Substitutions in a nanobody against a Tsukamurella sigma-70 region 4 protein

The target is an RNA polymerase sigma-70 region 4 domain-containing protein from Tsukamurella, possibly just one domain of it: MGRRTRTTDAWLRATLPPELYRVLQLRVTQGRTVDETAALLRTTPQAVRLQQHRALERIRCGLARSDAEAG

The starting binder is a 124-residue nanobody (VHH): QVQLVETGGGLVQPGGSLRLSCTASGFLSRYDVINWVRQAPGKGLEWLSGINLNGGRKSYADSVKGRFTISRDNAKNTLYLQMNSLQPDDTAVYFCARSPDLPGFQLRGLYDYWGQGTQVTVSS

The predicted pose of the binder on its target:
Amino acid sequence: MGRRTRTTDAWLRATLPPELYRVLQLRVTQGRTVDETAALLRTTPQAVRLQQHRALERIRCGLARSDAEAG
Amino acid sequence: QVQLVETGGGLVQPGGSLRLSCTASGFLSRYDVINWVRQAPGKGLEWLSGINLNGGRKSYADSVKGRFTISRDNAKNTLYLQMNSLQPDDTAVYFCARSPDLPGFQLRGLYDYWGQGTQVTVSS
Repeated sequence: MGRRTRTTDAWLRATLPPELYRVLQLRVTQGRTVDETAALLRTTPQAVRLQQHRALERIRCGLARSDAEAG
Repeated sequence: QVQLVETGGGLVQPGGSLRLSCTASGFLSRYDVINWVRQAPGKGLEWLSGINLNGGRKSYADSVKGRFTISRDNAKNTLYLQMNSLQPDDTAVYFCARSPDLPGFQLRGLYDYWGQGTQVTVSS
């Protein structure tokens, strides 16, 4: 589990711009709420939700690209 | 866009069973997980189960393992949650929700599409 976590984290860092990766690190890895994340990033909850959405879309694109390259 | 619709909720006695359905309209990517989550009155969201759309791997929260079963009917673009041995603590609005599929990592709480929810009430 830990080794797969390191591999997934490295892929996320390569796939996402730093600001989007940081949002996921706070929200998922650290378990911060949207409000806490917004406070830590000195932004609004609405901006965090938008960045979260962008991160998820980038992840989907990255998964599709990785699959095409493997095939 | 993608639209998810939950059905199958209702009133059931303790120890009873229900099957919830989640029907998707629009595109579901093979890079997605469809999840069942619930929200009890006055409480936050609780993740229950997920199924990835590539290969159909299933996962469950410890609180429902052995009682709930997620399944998929690809022909009908529909997912199910079979809920057995229901207790009053299971009373909640149940949602299906989409998240991306990551190897060895699940993005809990980061859902980008939701259904409207279906009420499940477990009471004598």

The site lies on the target's helices. It includes the nonpolar residues W11, L12, L24, V28, L56, I59, L63 and A64, the polar T8, T29, Q52 and H53, and the charged R27, R60 and D67. Numbering runs sequentially along each chain and follows no antibody scheme.

All structures and binding effects described here are computed, not measured. Each candidate makes a substitution in the incumbent, the best binder so far, and is compared with it. The first incumbent is the starting nanobody, which has no reliable modelled placement on the target.

What does Y31L do in the binder's CDR1 loop, where the tyrosine has no contacts that can be assigned? It is predicted to be tolerated, and the starting design remains the incumbent. The leucine is modelled against target L63, A64 and D67. A nonpolar side chain suits the first two, but these contacts bring no clear predicted benefit.

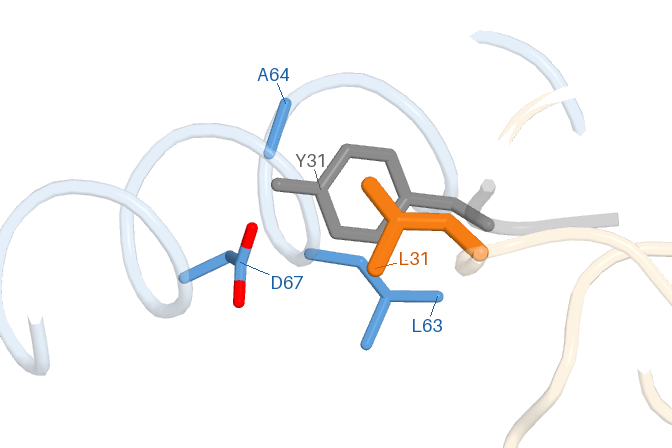
Y31L is shown with the old side chain in gray, the new one in orange, and target L63, A64 and D67 in blue. The close-ups each come from a single predicted structure, whose polar contacts are dashed; the text follows the consensus of the predictions, so the two can differ.

What about Y31F, which removes only the hydroxyl from that same tyrosine? The predicted effect is neutral, and the tyrosine stays. This candidate's placement is also uncertain, so there are no contacts to interpret.

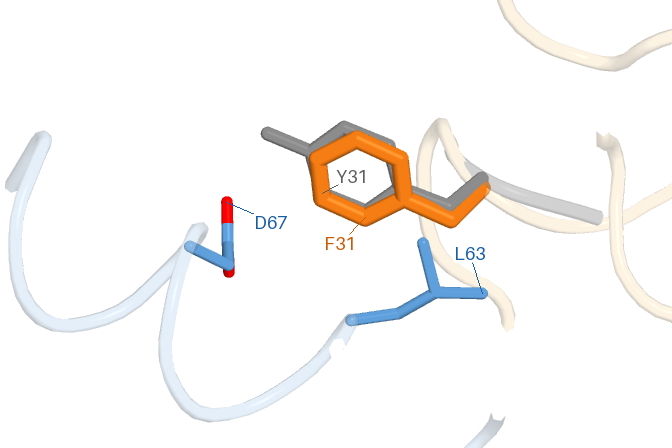
Y31F appears near target L63 and D67, with the old binder overlaid on the new pose.

How does P100I fare, replacing a CDR3 proline whose position on the target is unresolved? It is predicted to be advantageous, and this candidate becomes the incumbent. The binder now has a credible pose, with I100 resting against target I59 and R60. Isoleucine probably supplies a nonpolar surface that fits I59 and the hydrocarbon stretch of the arginine. Removing proline may also free the loop's backbone to take a more suitable shape.

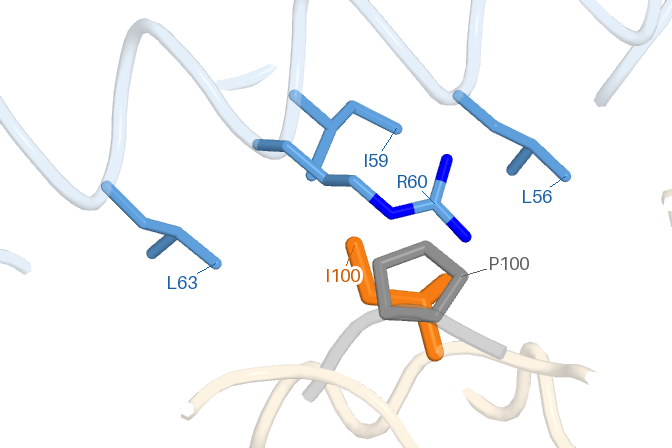
P100I is shown with target L56, I59, R60 and L63.

Does S29T matter, at a CDR1 serine that only grazes target R60? It is predicted to be tolerated and is not carried forward. Threonine stays just as marginal to R60. Elsewhere, binder Y31 loses a hydrogen bond to the backbone of target L63, and binder L110 loses its packing against target Q52, which suggests that neither contact is decisive in this design.

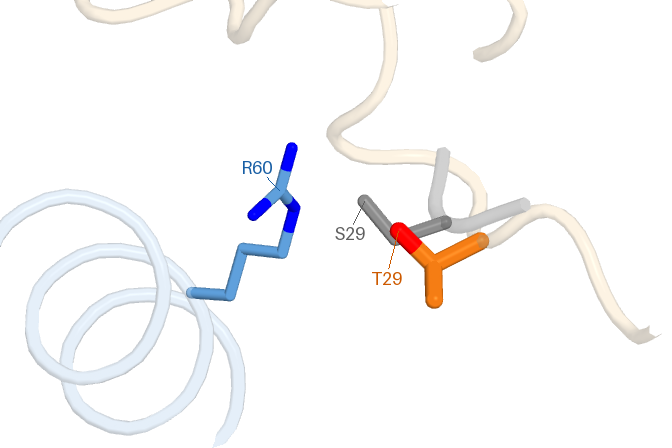
S29T is shown beside target R60.

What follows from F105Y, which adds a hydroxyl to a CDR3 ring lying against target L12 and V28? No clear change is predicted, and the incumbent keeps phenylalanine. Tyrosine retains both contacts, reaches target T8 and forms a hydrogen bond to target T29. That bond may only repay the cost of taking the hydroxyl out of water.

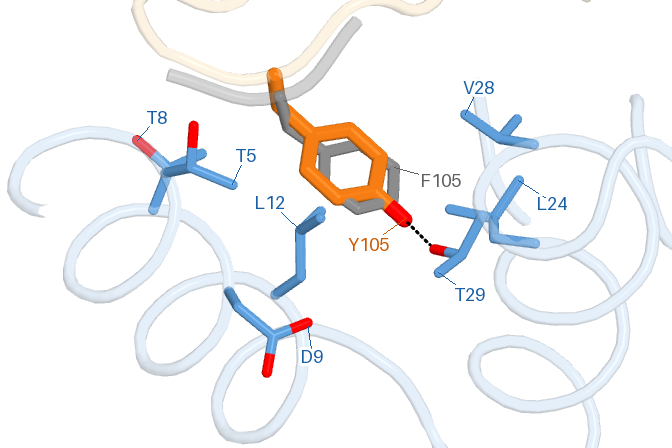
F105Y is shown among target residues including T8, L12, V28 and T29.

And if F105N exchanges that ring on target L12 and V28 for a small amide? This is also predicted to be tolerated, and F105 again stays. Asparagine makes only glancing contact with target T8, L12 and V28. The ring's packing therefore seems dispensable in this incumbent, however well it matches the nonpolar patch.

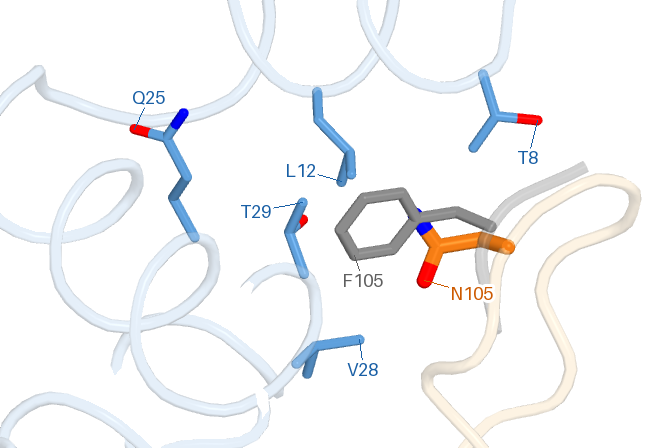
F105N is shown with target T8, L12, Q25, V28 and T29.

What happens with I100N, at the CDR3 isoleucine that leans on target I59 and R60? The result is a predicted loss, so isoleucine is retained. The candidate can no longer be placed reliably. Asparagine is similar in size but polar, and since neither it nor proline gives a settled pose, the value of I100 probably depends on its nonpolar side chain and goes beyond the removal of proline.

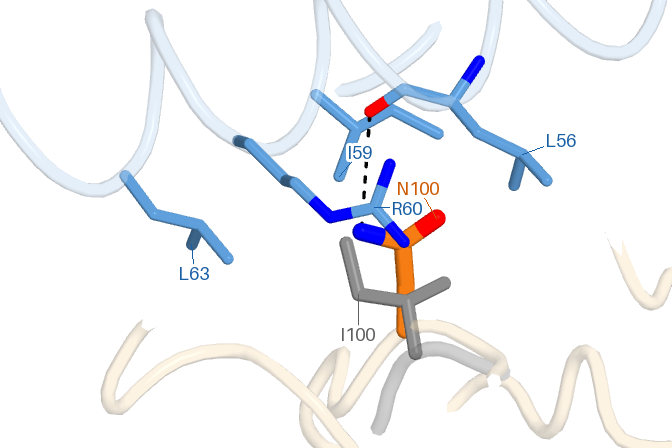
I100N is shown alongside target L56, I59, R60 and L63.

How does the binder respond to L110D, where the CDR3 leucine sits against target R27, V28 and Q52? The substitution is expected to hurt and is dropped. No dependable pose emerges. Although aspartate could in principle pair with R27, putting a charge beside V28 while giving up nonpolar packing probably costs more than such a pair could return.

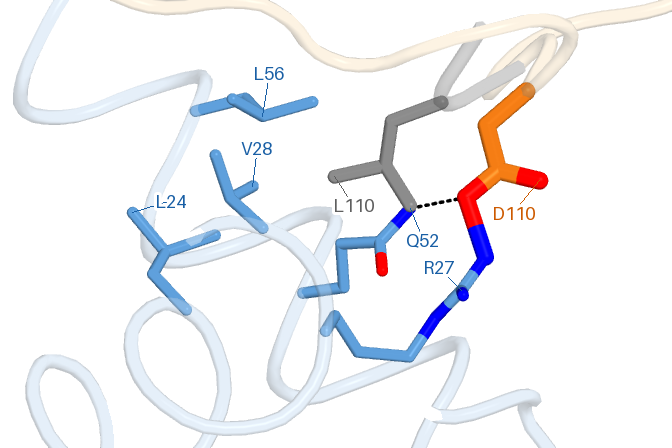
L110D is shown with target L24, R27, V28, Q52 and L56.

What is the effect of D32N, at a CDR1 aspartate that forms a salt bridge with target R60? It is predicted to be damaging, and D32 stays. The binder's placement again becomes uncertain. Asparagine keeps nearly the same shape without the negative charge, so the charge pairing with R60 is likely what matters here.

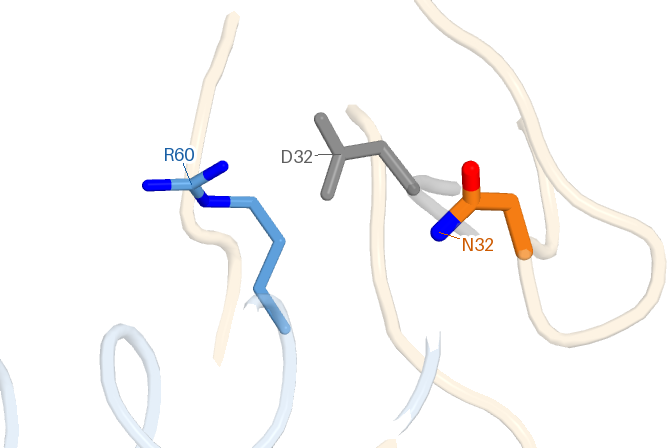
D32N is shown next to target R60.

What does L110V bring, shortening the leucine that contacts target R27, V28 and Q52? It brings a predicted gain and joins P100I in the incumbent. Valine lies against target L24, Q52 and L56. Nearby, binder L107 now meets target L24, and the backbone of binder G109 forms a hydrogen bond to target R27. A smaller side chain that, unlike aspartate, remains nonpolar may let this whole stretch of CDR3 settle more snugly.

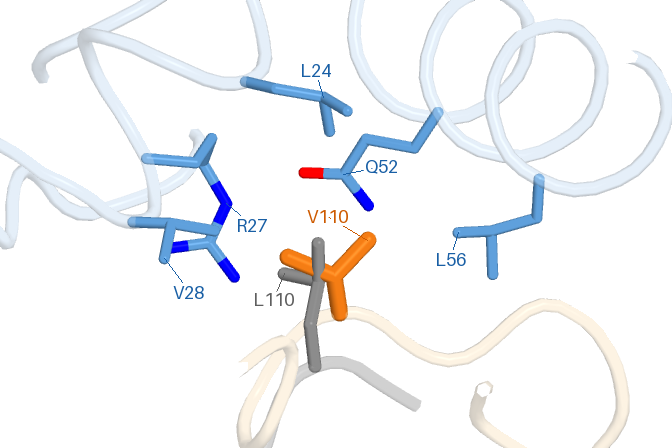
L110V is shown amid target L24, R27, V28, Q52 and L56.

Does R30K alter anything, given that this CDR1 arginine makes a salt bridge with target D67? The predicted effect is neutral, and arginine is kept. Lysine makes the same bridge, which suggests that either positive side chain can serve.

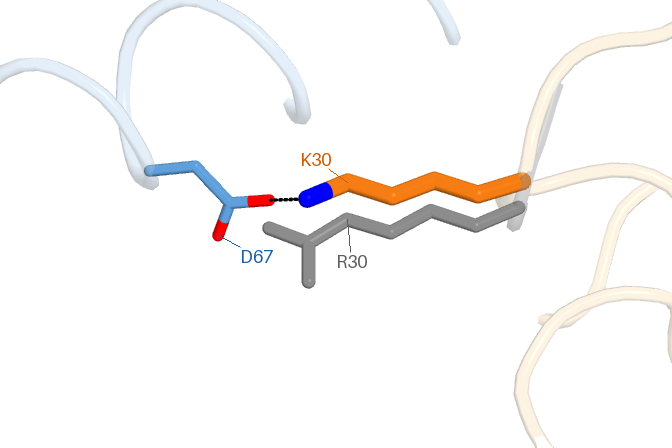
R30K is shown with target D67.

How does S99M turn out, at a CDR3 serine that just brushes target R60? The predicted effect is negative, and the incumbent stands. Methionine has little more to do with R60 than serine does, but contacts shift around it. Binder L102 trades target W11 for L63, binder Y31 leaves target A64, and binder R98 loses its salt bridge to target E57. The longer side chain may disturb the loops while adding no useful contact of its own.

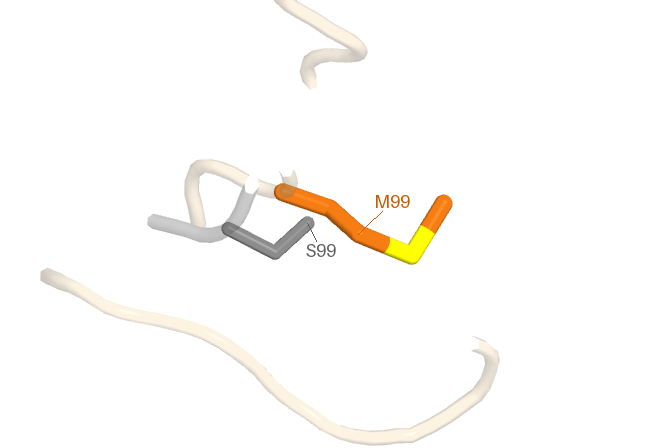
S99M is shown with no target residue close enough to draw.

What about R98Q, where the CDR3 arginine pairs with target E57 but also sits near the like charge of target R60? It is predicted to be damaging, so R98 remains. Glutamine only skims R60, the salt bridge is gone, and binder L107 loses contact with target L24. Any relief from repulsion is apparently outweighed, though the contacts cannot separate the lost charge pair from a wider effect on the loop.

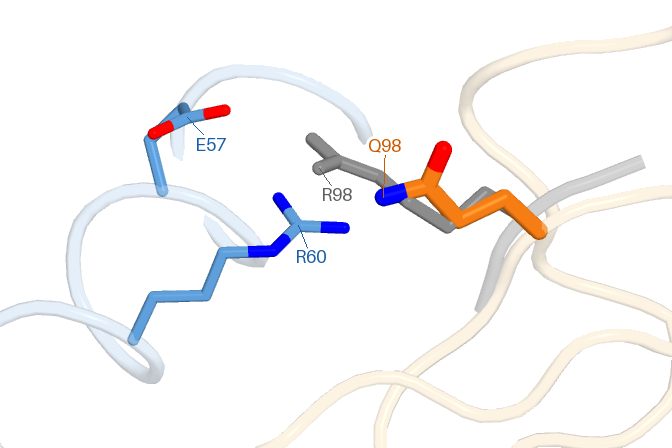
R98Q is shown with target E57 and R60.

What comes of G109Y, at the CDR3 glycine whose backbone is hydrogen-bonded to target R27? It is predicted to be tolerated but is not adopted. Tyrosine has only slight contact with R27, and the backbone bond is absent. There seems to be room for a large side chain here, though the ring finds little to rest on.

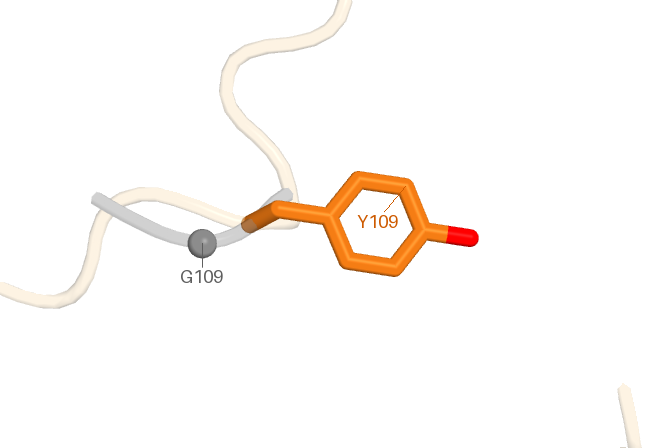
G109Y is shown without target residues, as none is near enough.

How does Q106N compare, trimming a CDR3 glutamine that scarcely reaches target V28? It is expected to help and enters the incumbent alongside P100I and L110V. Asparagine likewise scarcely reaches V28, and binder R98 loses its salt bridge to target E57. The contacts do not explain the predicted gain, but they do suggest that this bridge is not essential.

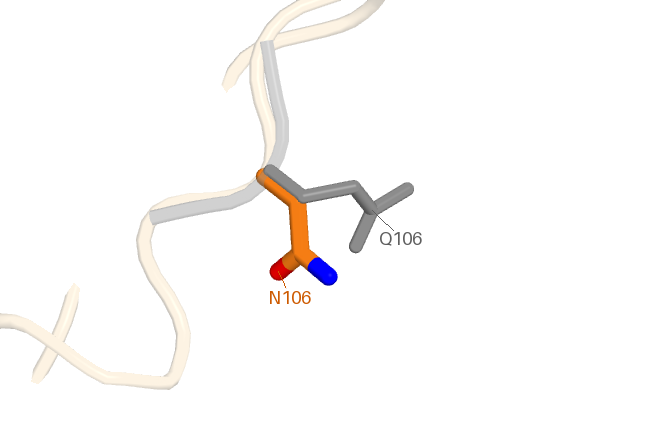
Q106N is shown with no target residue within drawing range.

What does G109N do at the glycine that bonds to target R27 through its backbone? The predicted effect is positive, and the substitution is added to the incumbent. Asparagine preserves the backbone hydrogen bond and gains no new target contact, so the cause is uncertain. It adopts glycine-like backbone shapes more readily than tyrosine does, and may steady the loop while keeping that bond.

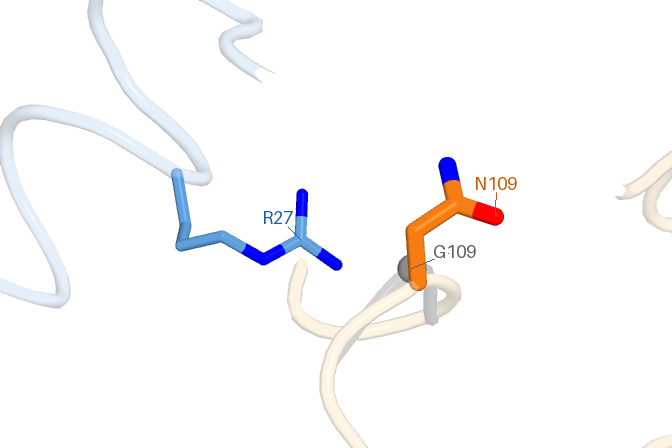
G109N is shown beside target R27.

How does Y31D fare, now that the CDR1 tyrosine covers target L63, A64 and D67 and makes a hydrogen bond to D67? It gives a predicted loss, and tyrosine is retained. Aspartate keeps only the contact with L63. It probably suffers both from covering less surface and from bringing a negative charge toward D67. The leucine and phenylalanine tolerated earlier are larger and uncharged, although they are compared with a starting design that has no settled pose.

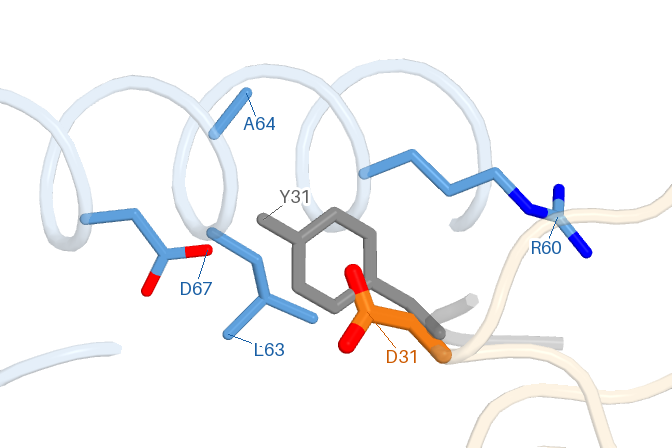
Y31D is shown with target R60, L63, A64 and D67.

What results from D101M, at a CDR3 aspartate in faint contact with target L63? It is predicted to be tolerated, and the incumbent is unchanged. Methionine's contact with L63 is equally faint, so this position seems poorly placed to exploit a nonpolar side chain.

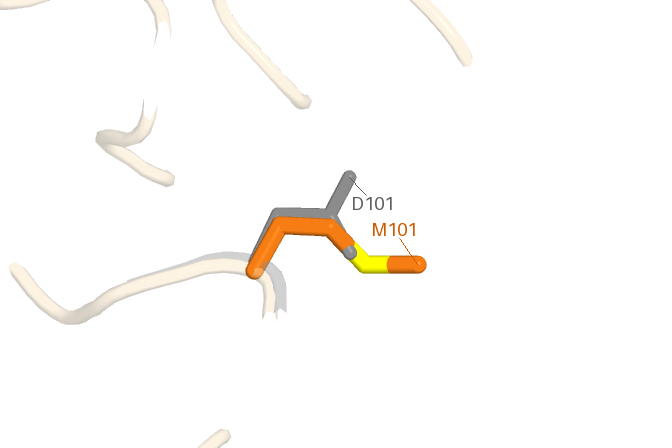
D101M is shown with no target residue near enough to appear.

The best design overall carries P100I/Q106N/G109N/L110V, all in CDR3. It shows a large predicted gain over the start, and its interface is modelled with confidence.

Its sequence is: QVQLVETGGGLVQPGGSLRLSCTASGFLSRYDVINWVRQAPGKGLEWLSGINLNGGRKSYADSVKGRFTISRDNAKNTLYLQMNSLQPDDTAVYFCARSIDLPGFNLRNVYDYWGQGTQVTVSS

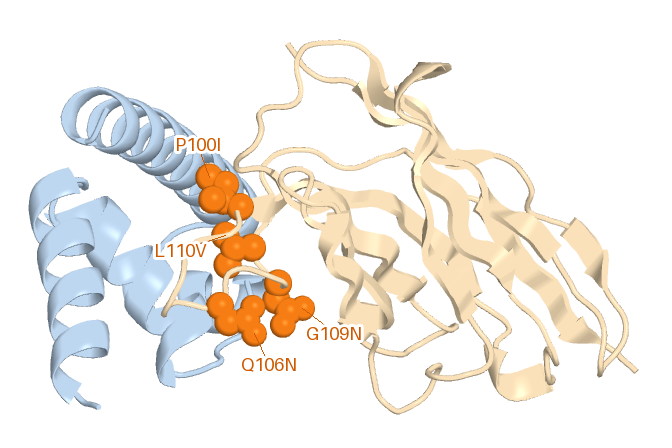
The whole final complex is shown with the target in pale blue, the binder in pale orange, and the side chains that differ from the start as orange spheres.

What, then, does this target want from a binder? The predictions favor nonpolar CDR3 side chains against its helices: isoleucine at binder position 100 on target L56, I59 and R60, and a compact valine at 110 on target Q52 and L56. Binder L102 extends this surface over target T8, W11, L12 and I59, and binder L107 over target L24 and L56, although neither is tested by substitution.

Around that core, the predictions favor complementary charge, especially aspartate at binder position 32 facing target R60. Arginine or lysine at 30 pairs with target D67, and a large uncharged residue such as tyrosine suits position 31. Arginine is preferred to glutamine at 98, and asparagine is favored at 106 and 109, for reasons the contacts leave open. Other modelled contacts remain untested: binder D112 forms a salt bridge with target R60, binder Y113 a hydrogen bond to target H53, and the backbone of binder P103 a hydrogen bond to target T8.

Binder positions 29, 101 and 105 accept the alternatives tried without predicted benefit. The predictions argue against putting polar or charged side chains at 100 or 110, neutralizing 32 or 98, placing an acid at 31, and adding bulk at 99.